# Designing a minibinder against a fish crystallin domain

A methionine lies on one of the target's strands, in a site it shares with tyrosines, arginines and a few aliphatic side chains. The target is a beta/gamma crystallin 'Greek key' domain-containing protein from ray-finned fish (Actinopteri), and the binder is a 92-residue miniprotein. Every structure and binding outcome here comes from a model, and none has been measured.

Target sequence: MELFEGADFADQCVEVCEDVPFLQGRGLTKNCINSLKVYGDGAWVLYEEPNFRGRMYIVERGDYSSHVEWQAQNPNIQSIRRVVNYF

Starting binder: GIEFDYISFSERNGEMLINALLESEDGRIALNLRPDDDDPSIAILNVLIEDKETKEQILFKLILSKEYIEKVKNASSPREKAKILLDFVESQ

This is the structural model for those sequences.
């Protein structure tokens, strides 16, 4: 998954392949994510707070050109988790 | 009653987008309704259940029935829409 600070896949980005309890420790300059691309068939959960806390949002394979695309009212995302159990 | 921690409702090209989070006895439940990427007349309901102690998660992907699509569309508020989604989950 690629996470971008700017909308429309602009500005600083990081690539993640694992759970990240503190995203801003991975080279981001801001605490916001305004676009993202999910590769592969797995889903991810985005969290507004570190350590998988706060409001959470589910994203699946595809391109999300702004935080509105994952139905968030603000771009604050500080941790992410890969969903490993499906029913 | 059921109290949701938050609910968001929006529409994109006439299709419903709903995100809701609620606390349960044993953890959290997140509901996400959106149109299917390939066929927007199909409404996909993702249900994420997170255990409070272990933080273990299970994702259920459901297709909302036409009956429930109409019920959700006709509901008067985002809270009532989210309750209908939860009813659908419990009926499965």
């Amino acid at each position: 998954m690629e996470l971008f600070e700017g909308a429309d896949f602009a500005d600083q980005c990081v690539e993640v392949c694992e759970d990240v309890p503190f995203l801003q420790g991975r080279g981001l300059t801001k605490n916001c994510i305004n676009s993202l691309k999910v590769y592969g068939d797995g889903a991810w959960v985005l969290y507004e707070e570190p350590n998988f806390r706060g409001r959470m949002y589910i994203v699946e394979r595809g391109d999300y050109s702004s935080h509105v695309e994952w139905q968030a009212q603000n771009p604050n995302i500080q941790s992410i988790r890969r969903v490993v159990n499906y029913f | 009653g059921i109290e949701f921690d938050y609910i968001s409702f929006s529409e994109r090209n006439g299709e419903m987008l709903i995100n809701a989070l609620l606390e349960s006895e044993d953890g959290r439940i997140a509901l996400n309704l959106r149109p299917d990427d390939d066929d927007p007349s199909i409404a996909i309901l993702n249900v994420l259940i997170e255990d409070k102690e272990t933080k273990e998660q299970i994702l259920f992907k459901l297709i909302l029935s036409k009956e429930y699509i109409e019920k959700v569309k006709n509901a008067s508020s985002p809270r009532e829409k989210a309750k209908i989604l939860l009813d659908f989950v419990e009926s499965q």

The binder meets the target with five strands. The first three reach mainly the target's M56 and Q71, the fourth reaches V45, Y47 and E60, and the fifth runs alongside N85 to F87. Each design makes one or more replacements in the parent, meaning the best binder so far, and is compared with it.

## N46->R

Q: Should we expect N46->R to bind worse than the parent?

A: No, it is predicted to bind about as well. On the binder's fourth strand, N46 hydrogen-bonds to the target's E60. Arginine makes this a salt bridge and also lies against the target's I58, but contacts with the target's Y57 and Q71 slip elsewhere. Gains and losses may cancel, and the parent stays.

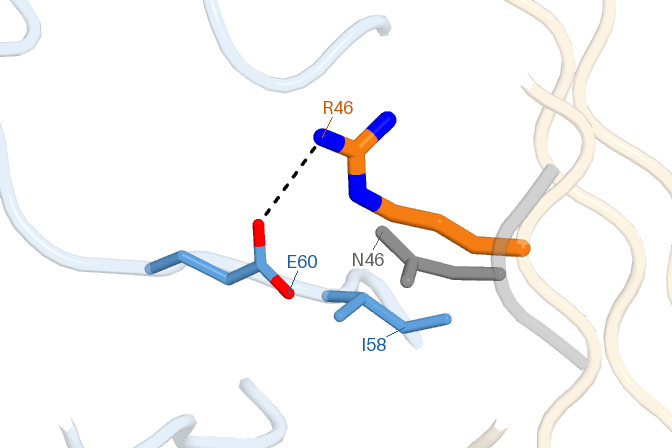
N46->R beside the target's I58 and E60, with the old side chain gray, the new one orange and target residues blue. In every panel, a dashed line is a polar contact in that particular model; a bond that most other predictions lack is treated as absent in the text.

## Q57->E

Q: Should Q57->E be avoided?

A: Yes, predicted binding drops. The binder's Q57, on the fifth strand, hydrogen-bonds to the target's Y47, rests on R81 and bonds through its backbone to N85. Glutamate keeps all this and adds a salt bridge to R81. Perhaps stripping water from a charge here costs more than the bridge repays.

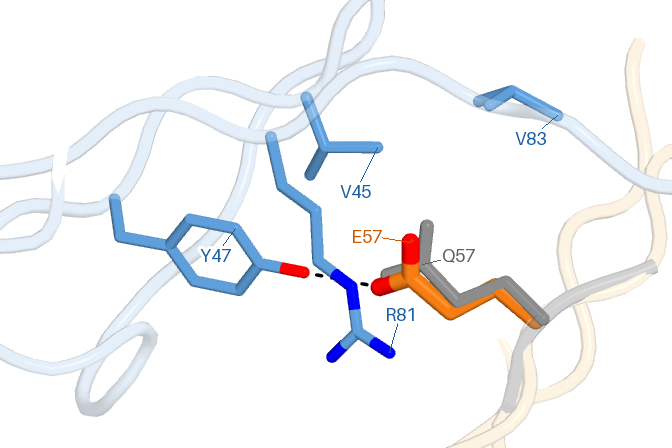
Q57->E with the target's V45, Y47, R81 and V83.

## L59->S

Q: True or false: L59->S changes binding very little.

A: False; modelled binding deteriorates sharply, and the binder has no reliable placement. Its L59 sits against the target's V83 and Y86 while pairing backbone to backbone with N85 and F87. Serine could make those backbone bonds, so the missing hydrophobic bulk is the likely problem.

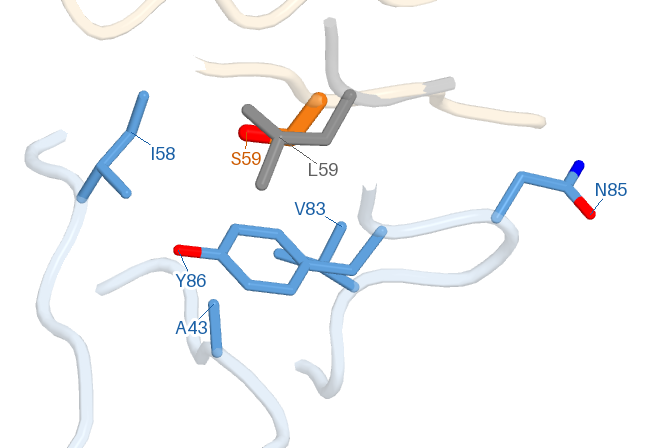
L59->S with the target's A43, I58, V83, N85 and Y86.

## L33->Q + L59->E

Q: Is L33->Q + L59->E predicted to bind more strongly?

A: No, it appears far weaker, with no convincing complex. The binder's L33, on the third strand, only grazes the target's Q71, whereas glutamate at 59 puts a charge where leucine met V83 and Y86. That makes 59 the likelier cause, though the two replacements are not separated.

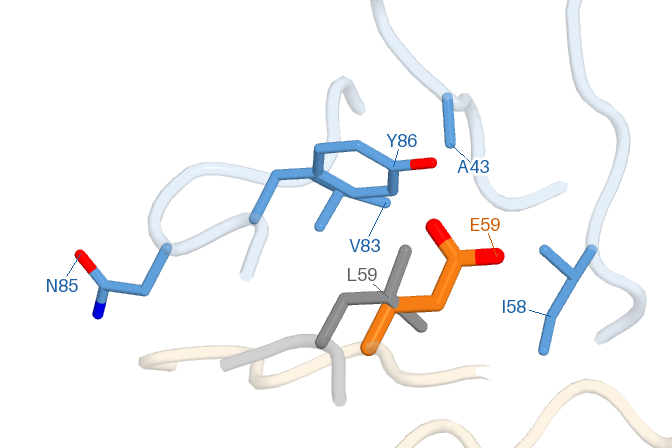
L59->E with the target's A43, I58, V83, N85 and Y86.

## E50->F

Q: As we decide what to keep, should E50->F bind worse than the parent?

A: Yes, far worse in the prediction, and the binding geometry becomes uncertain. The binder's E50, on the fourth strand, hydrogen-bonds to the target's Y47. Phenylalanine cannot make that bond, and its ring may be too bulky for this spot.

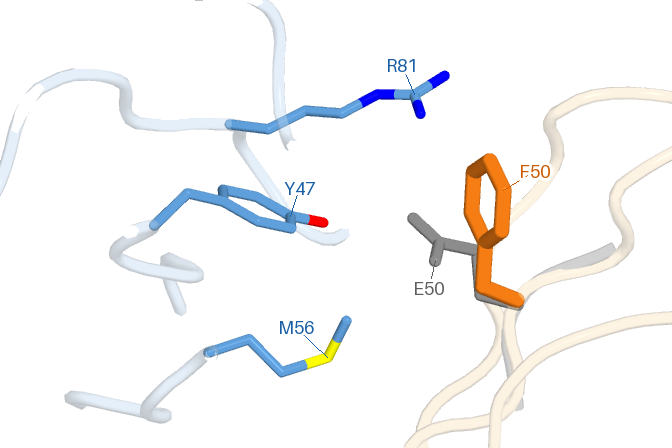
E50->F with the target's Y47, M56 and R81.

## Y6->W + A30->D + L59->F

Q: Is Y6->W + A30->D + L59->F a combination to avoid?

A: Yes, computed binding collapses, leaving no trustworthy pose. In the parent, first-strand Y6 lies on the target's R55 and Y57 and bonds to the M56 backbone, while third-strand A30 brushes the target's M56 and I58. Larger rings at 6 and 59, or a charge facing those greasy residues, could each be responsible.

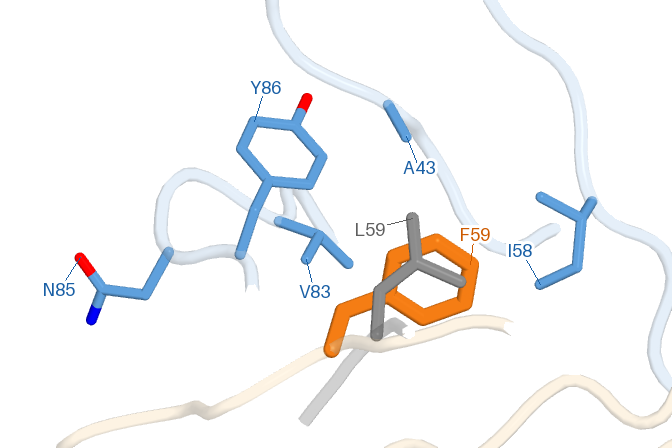
L59->F with the target's A43, I58, V83, N85 and Y86.

## L21->W

Q: True or false: L21->W makes little difference to binding.

A: False; predicted binding deteriorates. The binder's L21, on the second strand, touches the target's M56, and tryptophan extends that contact to G54 and R55. However, the binder's L48 shifts from M56 to V83, and its I18 loses a backbone bond to Q71. The large ring seems to gain surface by unsettling its neighbours.

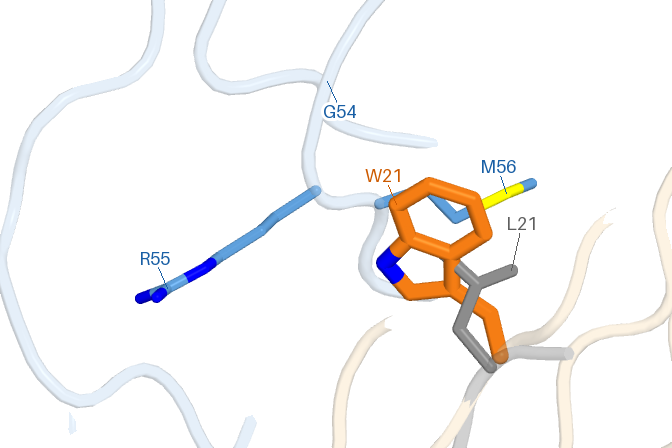
L21->W with the target's G54, R55 and M56.

## I18->F + L59->Y + K61->R

Q: Does the model expect I18->F + L59->Y + K61->R to bind more strongly?

A: No, much more weakly, and it cannot settle on an arrangement. In the parent, I18 offers a backbone bond to the target's Q71, and K61 forms a salt bridge with E60. Both could in principle survive these replacements, so suspicion falls on the ring at 59, without proof.

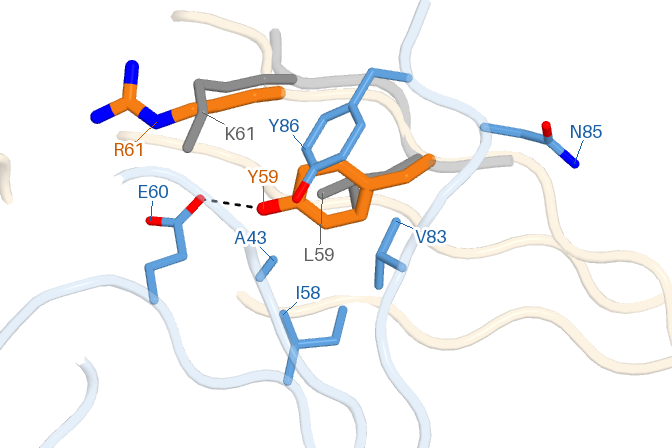
L59->Y + K61->R with the target's A43, I58, E60, V83, N85 and Y86.

## Q57->L

Q: Should we expect Q57->L to bind worse than the parent?

A: No, it should bind better by this prediction, and it becomes the parent. Leucine gives up glutamine's hydrogen bond to the target's Y47, keeps the contacts with R81 and N85, and now reaches V45. The binder's L48 also gains the target's I58, while its S8 loses a bond to Q71. Taken with the glutamate result, this suggests that position 57 values a snug nonpolar fit over polar pairing.

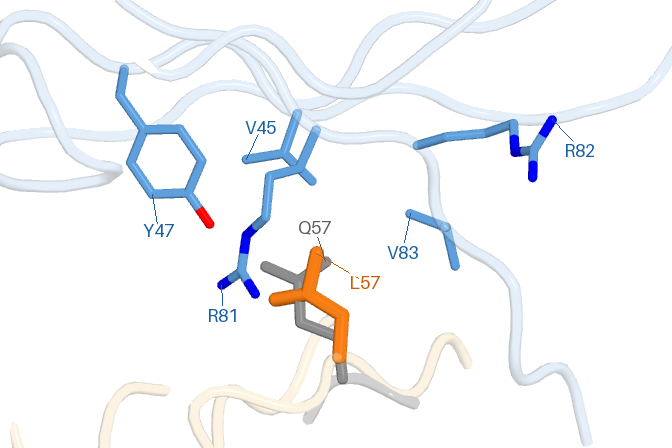
Q57->L with the target's V45, Y47, R81, R82 and V83.

## I58->V

Q: Should I58->V be avoided?

A: Not necessarily; it is predicted to be neutral. The binder's I58, on the fifth strand, leans on the target's F87. Valine keeps that contact and adds N85, while the binder's L17 loses a backbone bond to Q71. Either branched side chain seems adequate, and the parent keeps isoleucine.

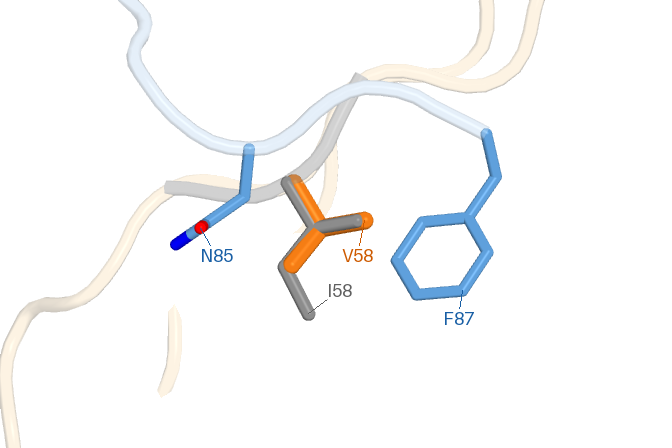
I58->V with the target's N85 and F87.

## S8->N + L17->F + N32->Q

Q: True or false: S8->N + L17->F + N32->Q leaves binding much as it was.

A: False; modelled binding improves, and all three are carried forward. The binder's N8 settles against the target's Q71, which serine hardly reached. F17 stays on Q71 but loses leucine's backbone bond to it. On the third strand, the longer Q32 leaves Q71 to lie on the target's I58 and bond to its backbone. That new anchor may help, but no single replacement can take the credit.

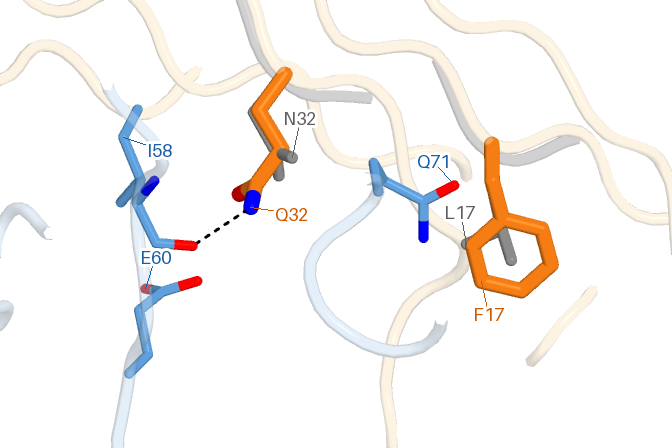
N32->Q + L17->F with the target's I58, E60 and Q71.

## I7->Y + K55->D

Q: Is I7->Y + K55->D predicted to bind more strongly?

A: No, it appears to bind more weakly. The binder's position 7 only skims the target's Q73 with either side chain, and position 55 keeps its backbone bond to R81. The contacts do not explain the loss.

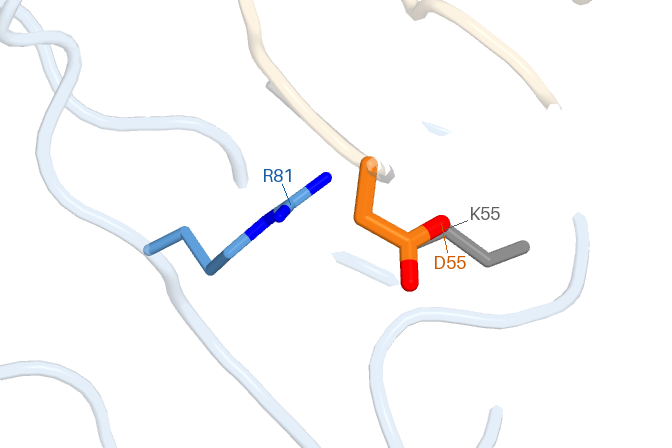
K55->D beside the target's R81.

## A30->V + S91->N

Q: Should A30->V + S91->N be expected to bind worse than the parent?

A: No, the prediction is better binding, and this design becomes the parent. The binder's A30 touches the target's M56, and valine spans both M56 and I58. Around M56, the binder's N19 gains a backbone bond and E50 gains contact, while L21 and L48 let go. Position 91, in a helix, has no lasting target contact either way, so better filling at 30 is the plausible, though unisolated, cause.

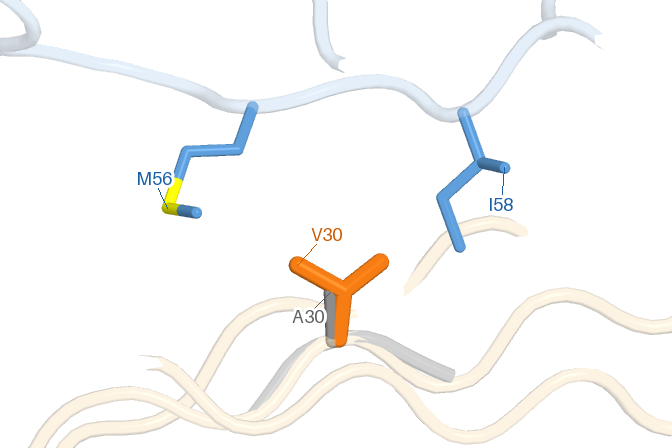
A30->V with the target's M56 and I58.

## Y6->Q + V30->M + L57->Y

Q: Should we steer clear of Y6->Q + V30->M + L57->Y?

A: Yes, predicted binding drops steeply. Glutamine at 6 keeps the target's R55 and bonds to the M56 backbone, but loses tyrosine's contacts with Y57, Q71 and Q73. Methionine at 30 meets the same partners as valine. Tyrosine at 57 adds the target's Y47 and V83, yet the binder's N8, N19 and R28 all lose contacts. The missing ring at 6 or crowding at 30 or 57 could account for this.

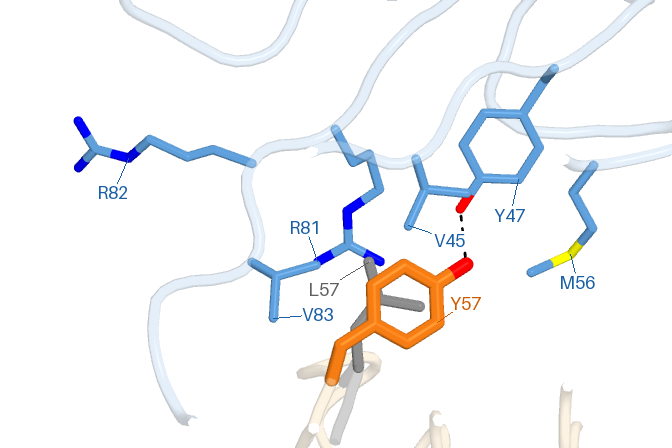
L57->Y with the target's V45, Y47, M56, R81, R82 and V83.

## R28->V + N46->Y + L59->Y

Q: True or false: R28->V + N46->Y + L59->Y barely alters binding.

A: False; computed binding deteriorates badly. Valine at 28, on the third strand, loses arginine's bonds to the target's F52 and G54 backbone and scarcely reaches M56. Tyrosine at 46 touches E60 without asparagine's hydrogen bond. Tyrosine at 59 meets the target's A43, I58, E60 and V83, but the backbone pairing with N85 and F87 is gone. Losing anchors at both ends of the site probably outweighs the new packing.

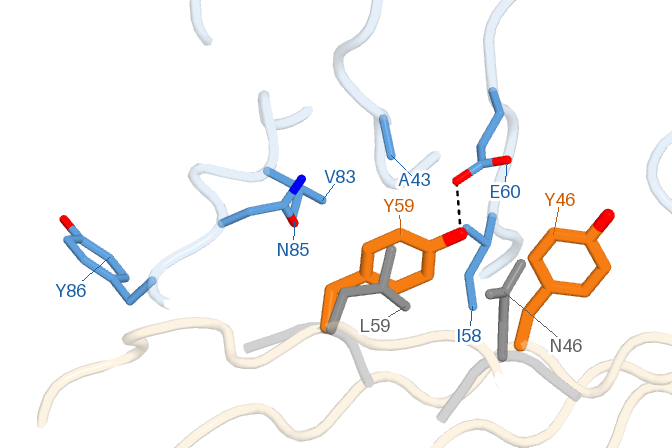
L59->Y + N46->Y with the target's A43, I58, E60, V83, N85 and Y86.

## E50->L + L59->K

Q: Is E50->L + L59->K predicted to strengthen binding?

A: No, it appears weaker. In this parent, E50 bonds to the target's Y47, touches M56 and forms a salt bridge with R81, whereas leucine only brushes R81. Lysine at 59 keeps the backbone pairing and the Y86 contact, and adds a salt bridge to the target's E60. Its long hydrocarbon stem may partly stand in for leucine, but the two effects cannot be separated.

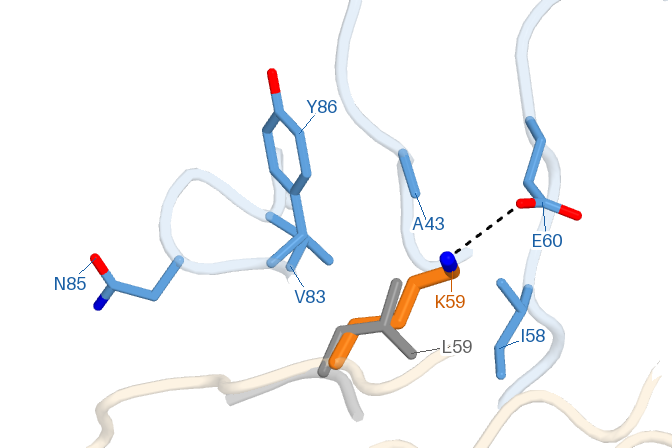
L59->K with the target's A43, I58, E60, V83, N85 and Y86.

## What this target wants

The best design carries S8->N + L17->F + A30->V + N32->Q + Q57->L + S91->N. It is predicted to bind far better than the start, with a confidently modelled interface.

Final binder: GIEFDYINFSERNGEMFINALLESEDGRIVLQLRPDDDDPSIAILNVLIEDKETKELILFKLILSKEYIEKVKNASSPREKAKILLDFVENQ

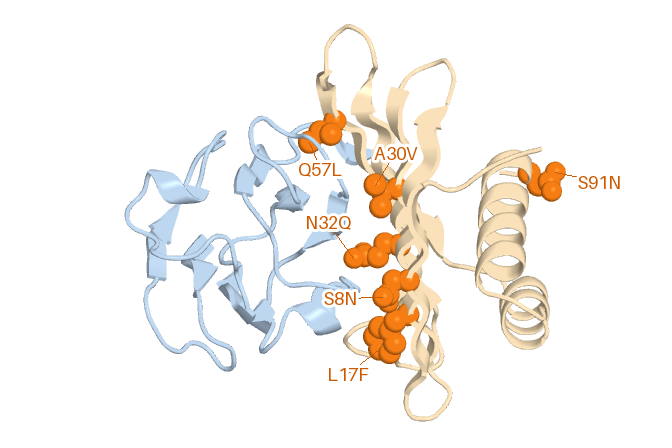
The whole final complex, with the target pale blue, the binder pale orange and side chains that differ from the start as orange spheres.

The predictions favor a fifth strand paired with the target's N85 and F87, carrying moderately sized hydrophobic side chains: leucine at binder position 57 against V45 and R81, isoleucine or valine at 58 against F87, and leucine at 59 against Y86. Every design that replaces L59 fares worse, though only serine is tried alone.

They also favor a glutamate at binder position 50 facing the target's Y47 and R81, and accept asparagine or arginine at 46 facing E60. With support only from combined replacements, they favor the binder's V30 and Q32 over the target's M56 and I58, N8 and F17 against Q71, Y6 across R55 and Y57, and R28 holding the backbone of F52 and G54.

The predictions argue against large rings at binder positions 21 and 50, and probably 59, against glutamate at 57, and against serine at 59. An extra salt bridge or a broader contact is not enough by itself; the favored side chains fit the space while leaving the main anchors in place.